User: Which surface of the target, an archaeal amino-acid N-acetyltransferase, does this minibinder cover?

Target: MDIDIRKATQSDLKDIRTILSFYYLDTENVEINLPEFIVAQTNNKIIGCACLDLGDVVELRSIAILPSYRNRGAGSKLVYAILKRAQDLTDTVYLRTTSPVFFEKKGFVWLQNREKKIIWKDCVQCDKYDICRQTVMQKSF

Starting binder: DDDDLFIFNFSGFPEKFKNMSKDELKEFLKKHVEHLLKNYPELFTKSFAKEYLKQMRKNFPDDYDDIFDDLIAEVD

A model of the two together, with the target as the first chain:
Amino acid sequence: MDIDIRKATQSDLKDIRTILSFYYLDTENVEINLPEFIVAQTNNKIIGCACLDLGDVVELRSIAILPSYRNRGAGSKLVYAILKRAQDLTDTVYLRTTSPVFFEKKGFVWLQNREKKIIWKDCVQCDKYDICRQTVMQKSF
Amino acid sequence: DDDDLFIFNFSGFPEKFKNMSKDELKEFLKKHVEHLLKNYPELFTKSFAKEYLKQMRKNFPDDYDDIFDDLIAEVD
């Protein structure tokens, strides 16, 4: 199965929203943030997406693959492509994930949970809920 | 580099989840899963719904296990 990675265009918007909605990821800001999205495509079908959030830090976000296309390397291809773009923008890219082993294989390293408050100004509220079990990770270029 | 691809990344975790009560979260996820099972059954199967709920559980501490156990049981 040949999977191509490319920048999203306006014609991809509906497909990106559909993929994200399956996982209840943010669909409201996709149109505004579309320049920061990439898509995975096979046989002219959009099967996955990923995004960079270009805020106070550069964060890898919104990775999703259609359920029937999982486990075929699309996620790895999306991550490698988005990291190539991130390398041009910043010395360090961050993420928060419940799949730390996957990202460790991509060269991300675990950070301590306390780093959330240092890295993200809005995580003061996240630490109030100290219930968030997402792993904080970074990759330096 | 094969992977947990079928385990979707929640790094874009919605802000609204930060402030939901346990009961609000349960009701929300129930409605979300029911909607997808009804409207997208070929893509969002019962088997995938259970995987999704198990992955979503990982975002929360162990005292949320009871609502996730209930949600997963209700998929069947």

Advisor: It covers the target's aromatic F22, Y23 and Y24, the stretches from R61 to R70 and R96 to F102, and a region around C126 to Q134. The binder uses a long N-terminal loop, two helices and adjoining loops. All structures and all verdicts on binding here are computed, not measured.

User: What do the binder mutations F10V, L36F and F48Y do?

Advisor: This variant comes out behind the start in the prediction. Originally, F10 makes a backbone hydrogen bond to target Q134, L36 touches target F22, and F48 lies against target Y23, P67 and R70. The variant has no reliable placement, so its contacts cannot explain the loss.

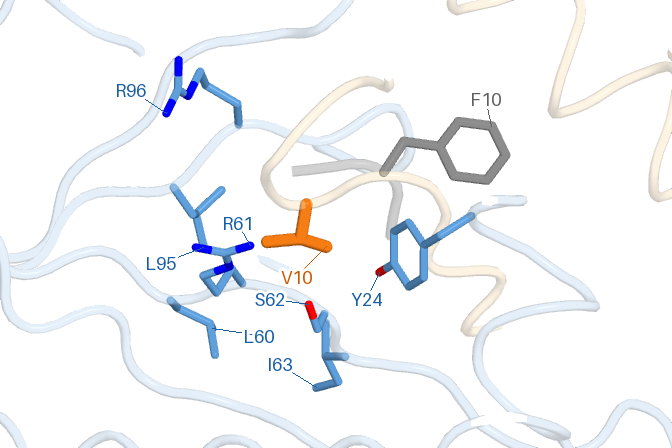
F10V near target R61 and I63, with the old side chain gray, the new one orange and target residues blue. The close-ups each come from a single predicted structure, whose polar contacts are dashed; the description keeps to bonds found in a majority of the models.

User: How about F6W, N9D, S11G and F48L?

Advisor: They finish about level in silico, so the start stays. W6 adds target Y23 and P67 to its R70 contact, while L48 keeps only P67. D9 retains hydrogen bonds to target I63 and T97 and adds one to T98, and G11 forms backbone hydrogen bonds with target R61 and R96. Gains and losses may cancel.

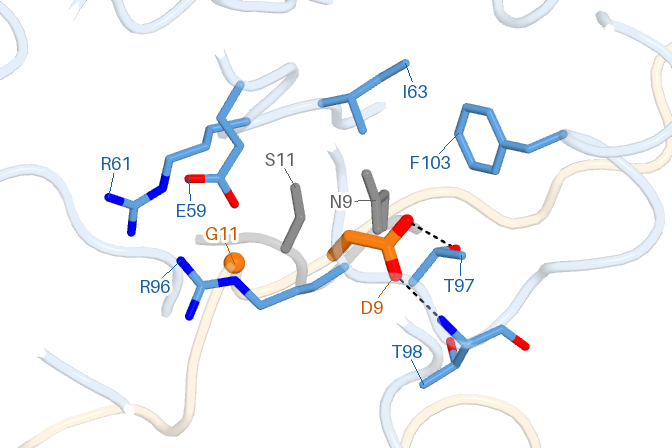
N9D and S11G with target R61, I63, R96, T97 and T98.

User: And E15I with F17Q?

Advisor: The pair underperforms in silico. In the start, loop residue E15 has no lasting contact and F17 only grazes target Y24. Those sparse contacts do not explain the drop, and the variant's position is uncertain.

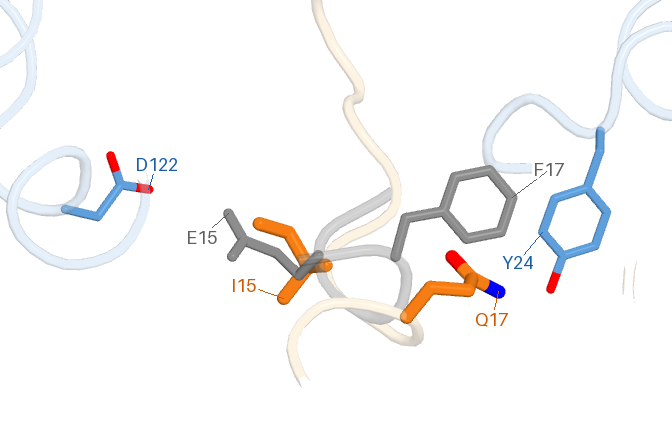
F17Q and E15I, overlaid on the earlier pose, with target Y24 and D122.

User: What happens with P14K, E15R and F17H?

Advisor: The prediction puts them behind, without a dependable binding arrangement. P14 had rested on target Y24. Losing proline's rigidity might loosen the loop, but its effect is not isolated.

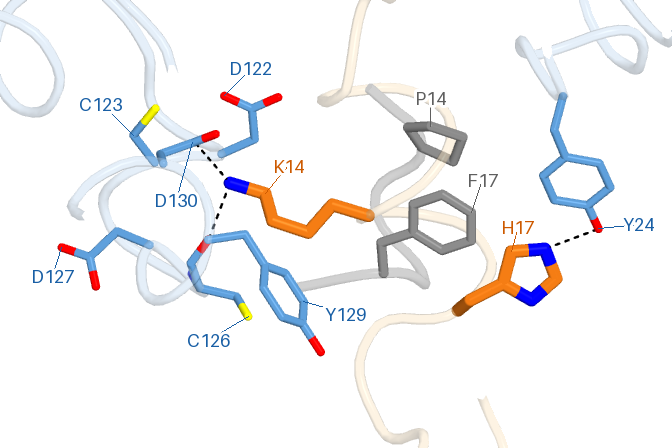
P14K and F17H with target Y24, C126 and D127.

User: What about D3N, D4I, F6Q and I7P?

Advisor: This variant underperforms in silico and cannot be placed with certainty. Of these loop residues, only F6 had a substantial contact, with target R70. Glutamine removes that ring and proline removes a backbone hydrogen-bond donor, either of which could matter.

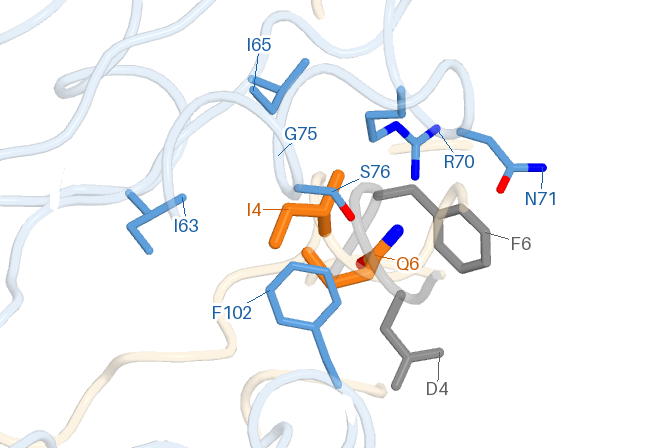
D4I and F6Q, overlaid on the earlier pose, with target R70 and F102.

User: Take F6M, F8N, Y40D and Q55V.

Advisor: They come out far behind in the prediction, with no trustworthy pose. The rings of F6, F8 and Y40 had met target R70, Y23 and F22 respectively, and Q55 had hydrogen-bonded to target T98 and S99. Shedding so much aromatic surface at once is a plausible cause.

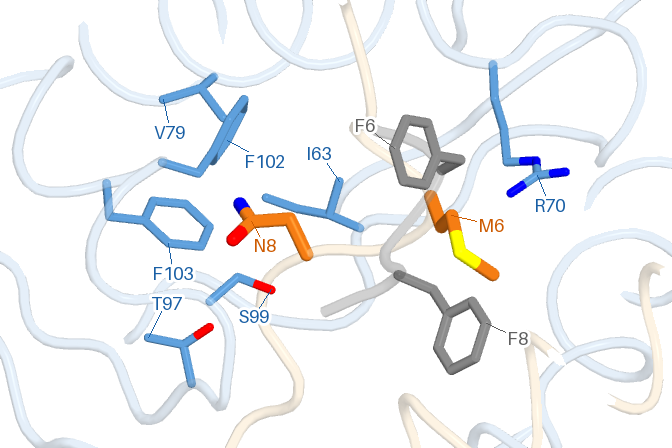
F8N and F6M, overlaid on the earlier pose, with target I63, R70 and F102.

User: How do D1S, I7F and F48L fare?

Advisor: It is roughly a tie in silico, and the start remains the best design so far. Where I7 only skimmed target S99, F7 reaches Y23 and R70 and bonds to the I65 backbone. However, L48 loses target Y23, and binder Q55 loses its hydrogen bonds. S1 makes no lasting contact.

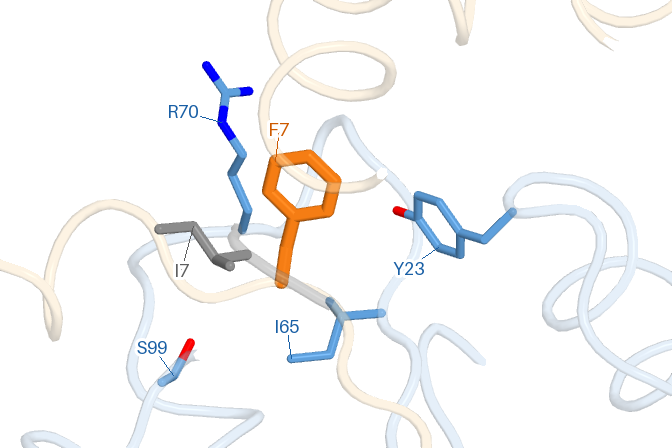
I7F with target Y23, I65 and R70.

User: And N9A with F48R?

Advisor: That variant underperforms badly in silico, and its placement is unreliable. Alanine cannot make a side-chain hydrogen bond in place of N9's to target T97, and arginine puts positive charge where F48 touched target R70. Either could be responsible.

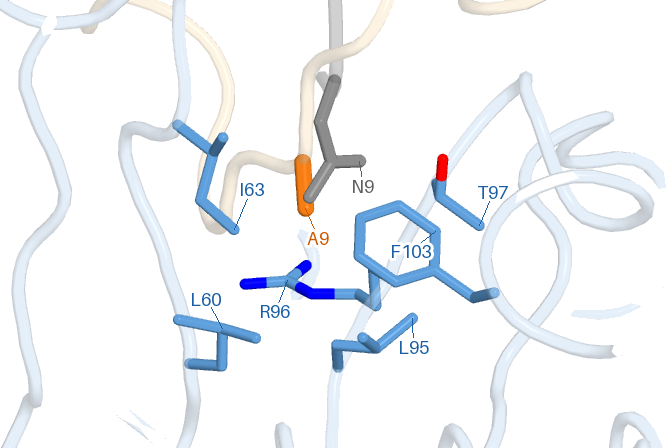
N9A with target I63, R96 and T97.

User: What of D4E, F44I, K58R and F60M?

Advisor: These come out behind in the prediction. D4 and F44 had only marginal contacts, while K58 lay against target T98 and F60 against target I131. With no credible new pose, the cause stays open.

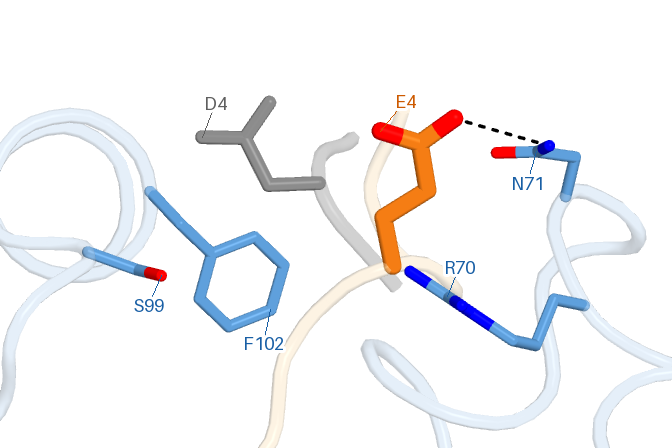
D4E with target R70, N71 and F102.

User: What does S11G do alone?

Advisor: It outperforms the start in silico and becomes the best design so far. Serine leaned on target R61, whereas glycine makes backbone hydrogen bonds with both R61 and R96. Dropping the side chain probably lets the loop approach these strands more closely, outweighing the lost contacts of binder L5 with target F102 and binder F6 with target R70.

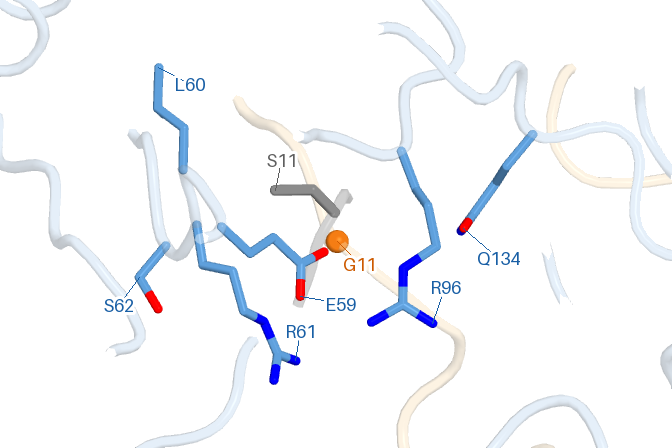
S11G with target R61 and R96.

User: Building on that, what about F13P?

Advisor: F13P comes out behind in the prediction. The loop's phenylalanine sat against target K128, C132 and Q134, while proline touches C126 and Y129 instead. Binder G12 and K18 lose backbone hydrogen bonds to target Q134 and K128, though binder K16 gains a bond to target Y24. The large ring seems to keep this loop seated.

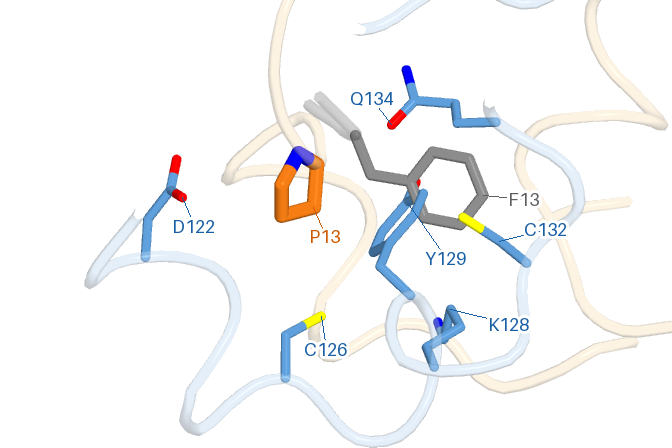
F13P with target C126, K128, Y129, C132 and Q134.

User: And N9H, F44M, F48L and Y52W?

Advisor: Together they underperform the S11G design in silico. H9 gains contacts with target L60 and R61 but loses the hydrogen bond to T97. L48 gives up target Y23 and R70, M44 loses a faint touch on target F22, and W52 adds target Y24. No single culprit can be identified.

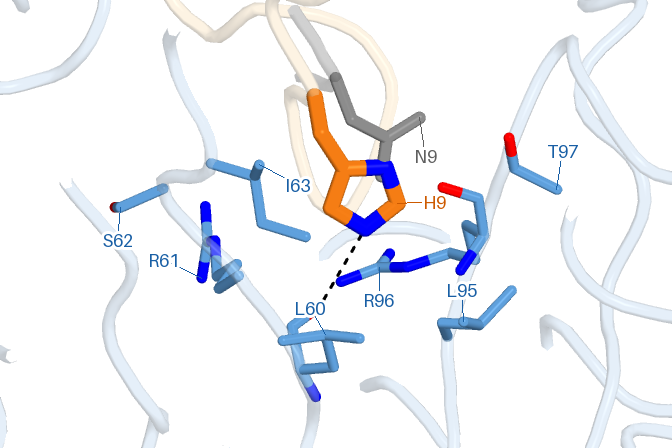
N9H with target L60, R61, I63 and T97.

User: How do F28E, E51L and Y52F compare?

Advisor: They come out far ahead in the prediction, and all are carried forward. In the first helix, E28 keeps contact with target Y24 and adds a hydrogen bond that phenylalanine's ring could not make. In the second, F52 spans target Y23 and Y24, where tyrosine met only Y23. Binder L29 also joins in. Better enclosure of Y24 may explain the gain, which comes despite E51L removing a salt bridge to target R70.

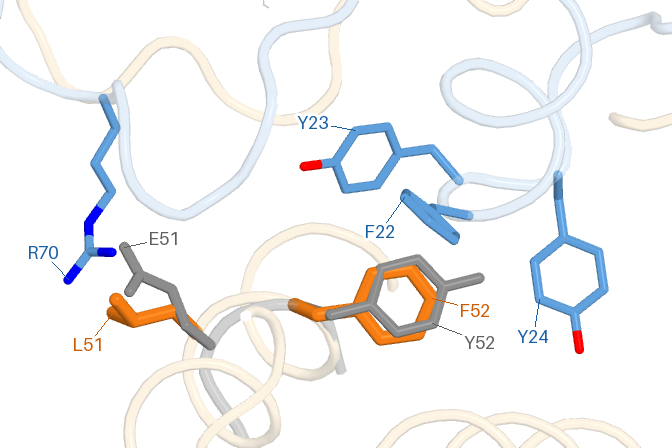
Y52F and E51L with target Y23, Y24 and R70.

User: What about L43E with Q55E?

Advisor: This pair outperforms the best design so far in silico and replaces it. Like leucine, loop residue E43 touches target F22 and P67, but it also reaches L66, forms a salt bridge with K45 and hydrogen-bonds to S68. E55 loses glutamine's hydrogen bonds to target T98 and S99. The acid at 43 therefore looks the likelier contributor, suiting the polar rim of a hydrophobic patch.

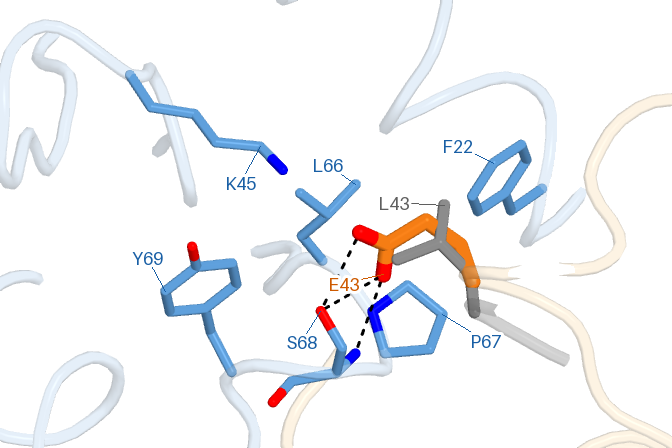
L43E with target F22, K45, P67 and S68.

User: Then I7F, F8A, E15R and F44W?

Advisor: The prediction puts this variant ahead, so its mutations are kept. F7 takes up the contact with target Y23 that F8A gives up. W44 reaches target F22 and P67, which phenylalanine was not holding, while R15 only brushes target E28. The added aromatic coverage may help, though no mutation is isolated.

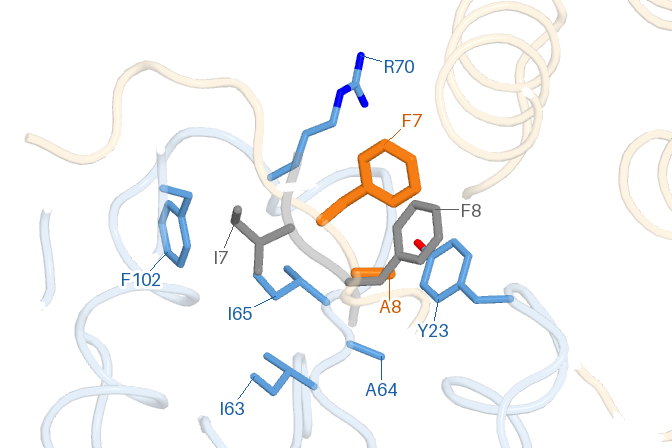
F8A and I7F with target Y23, I63 and A64.

User: And N19D, L51R, K58R and F60A?

Advisor: They underperform in silico and are not kept. D19 loses a backbone hydrogen bond to target D127, R51 sets a positive charge beside target R70, and A60 no longer covers target I131. R58 gains a hydrogen bond to the target's T98 backbone, apparently too little to compensate.

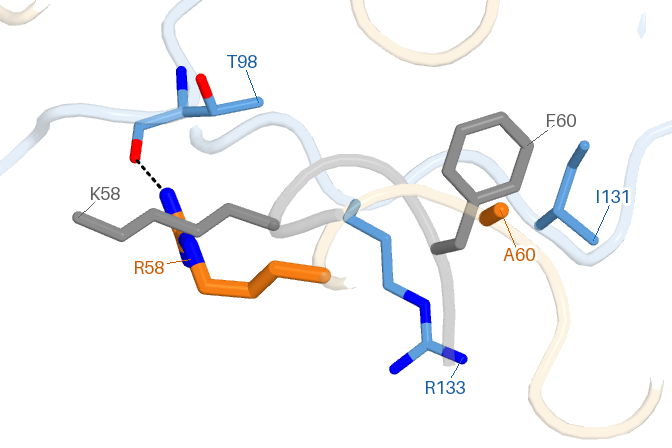
K58R and F60A with target T98, I131 and R133.

User: Which design is best overall?

Advisor: The one carrying I7F, F8A, S11G, E15R, F28E, L43E, F44W, E51L, Y52F and Q55E. It comes out far ahead of the start in the prediction, with a confidently modelled interface.

Final binder: DDDDLFFANFGGFPRKFKNMSKDELKEELKKHVEHLLKNYPEEWTKSFAKLFLKEMRKNFPDDYDDIFDDLIAEVD

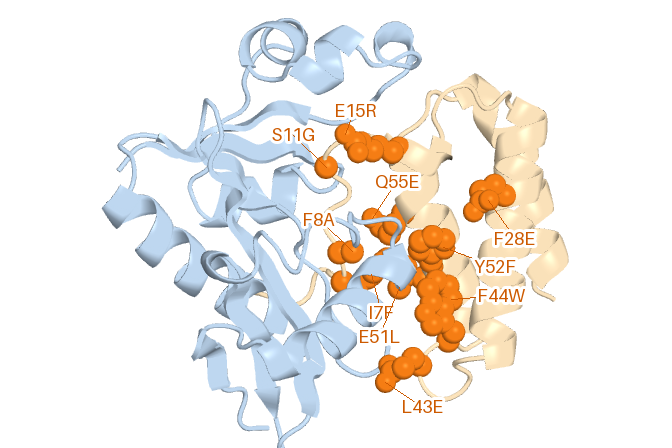
The final complex, with the target pale blue, the binder pale orange and side chains that differ from the start as orange spheres.

User: What does this target want from a binder?

Advisor: The predictions favor aromatic and other nonpolar side chains over the target's F22, Y23 and Y24, supplied by binder F7, P14, L29, L36, Y40, W44, F48 and F52. They also favor well-placed acids around that patch: binder E28 for target Y24, and E43 for target K45 and S68.

Along the binder's long loop, they favor glycine at 11 and phenylalanine at 13, the only choices supported by single mutations. A small polar residue at binder position 9 appears to suit target T97, and a ring at 60 covers target I131.

They argue against proline at 13 and, more tentatively, against arginine at 48 or 51 near target R70, or stripping several interface rings at once.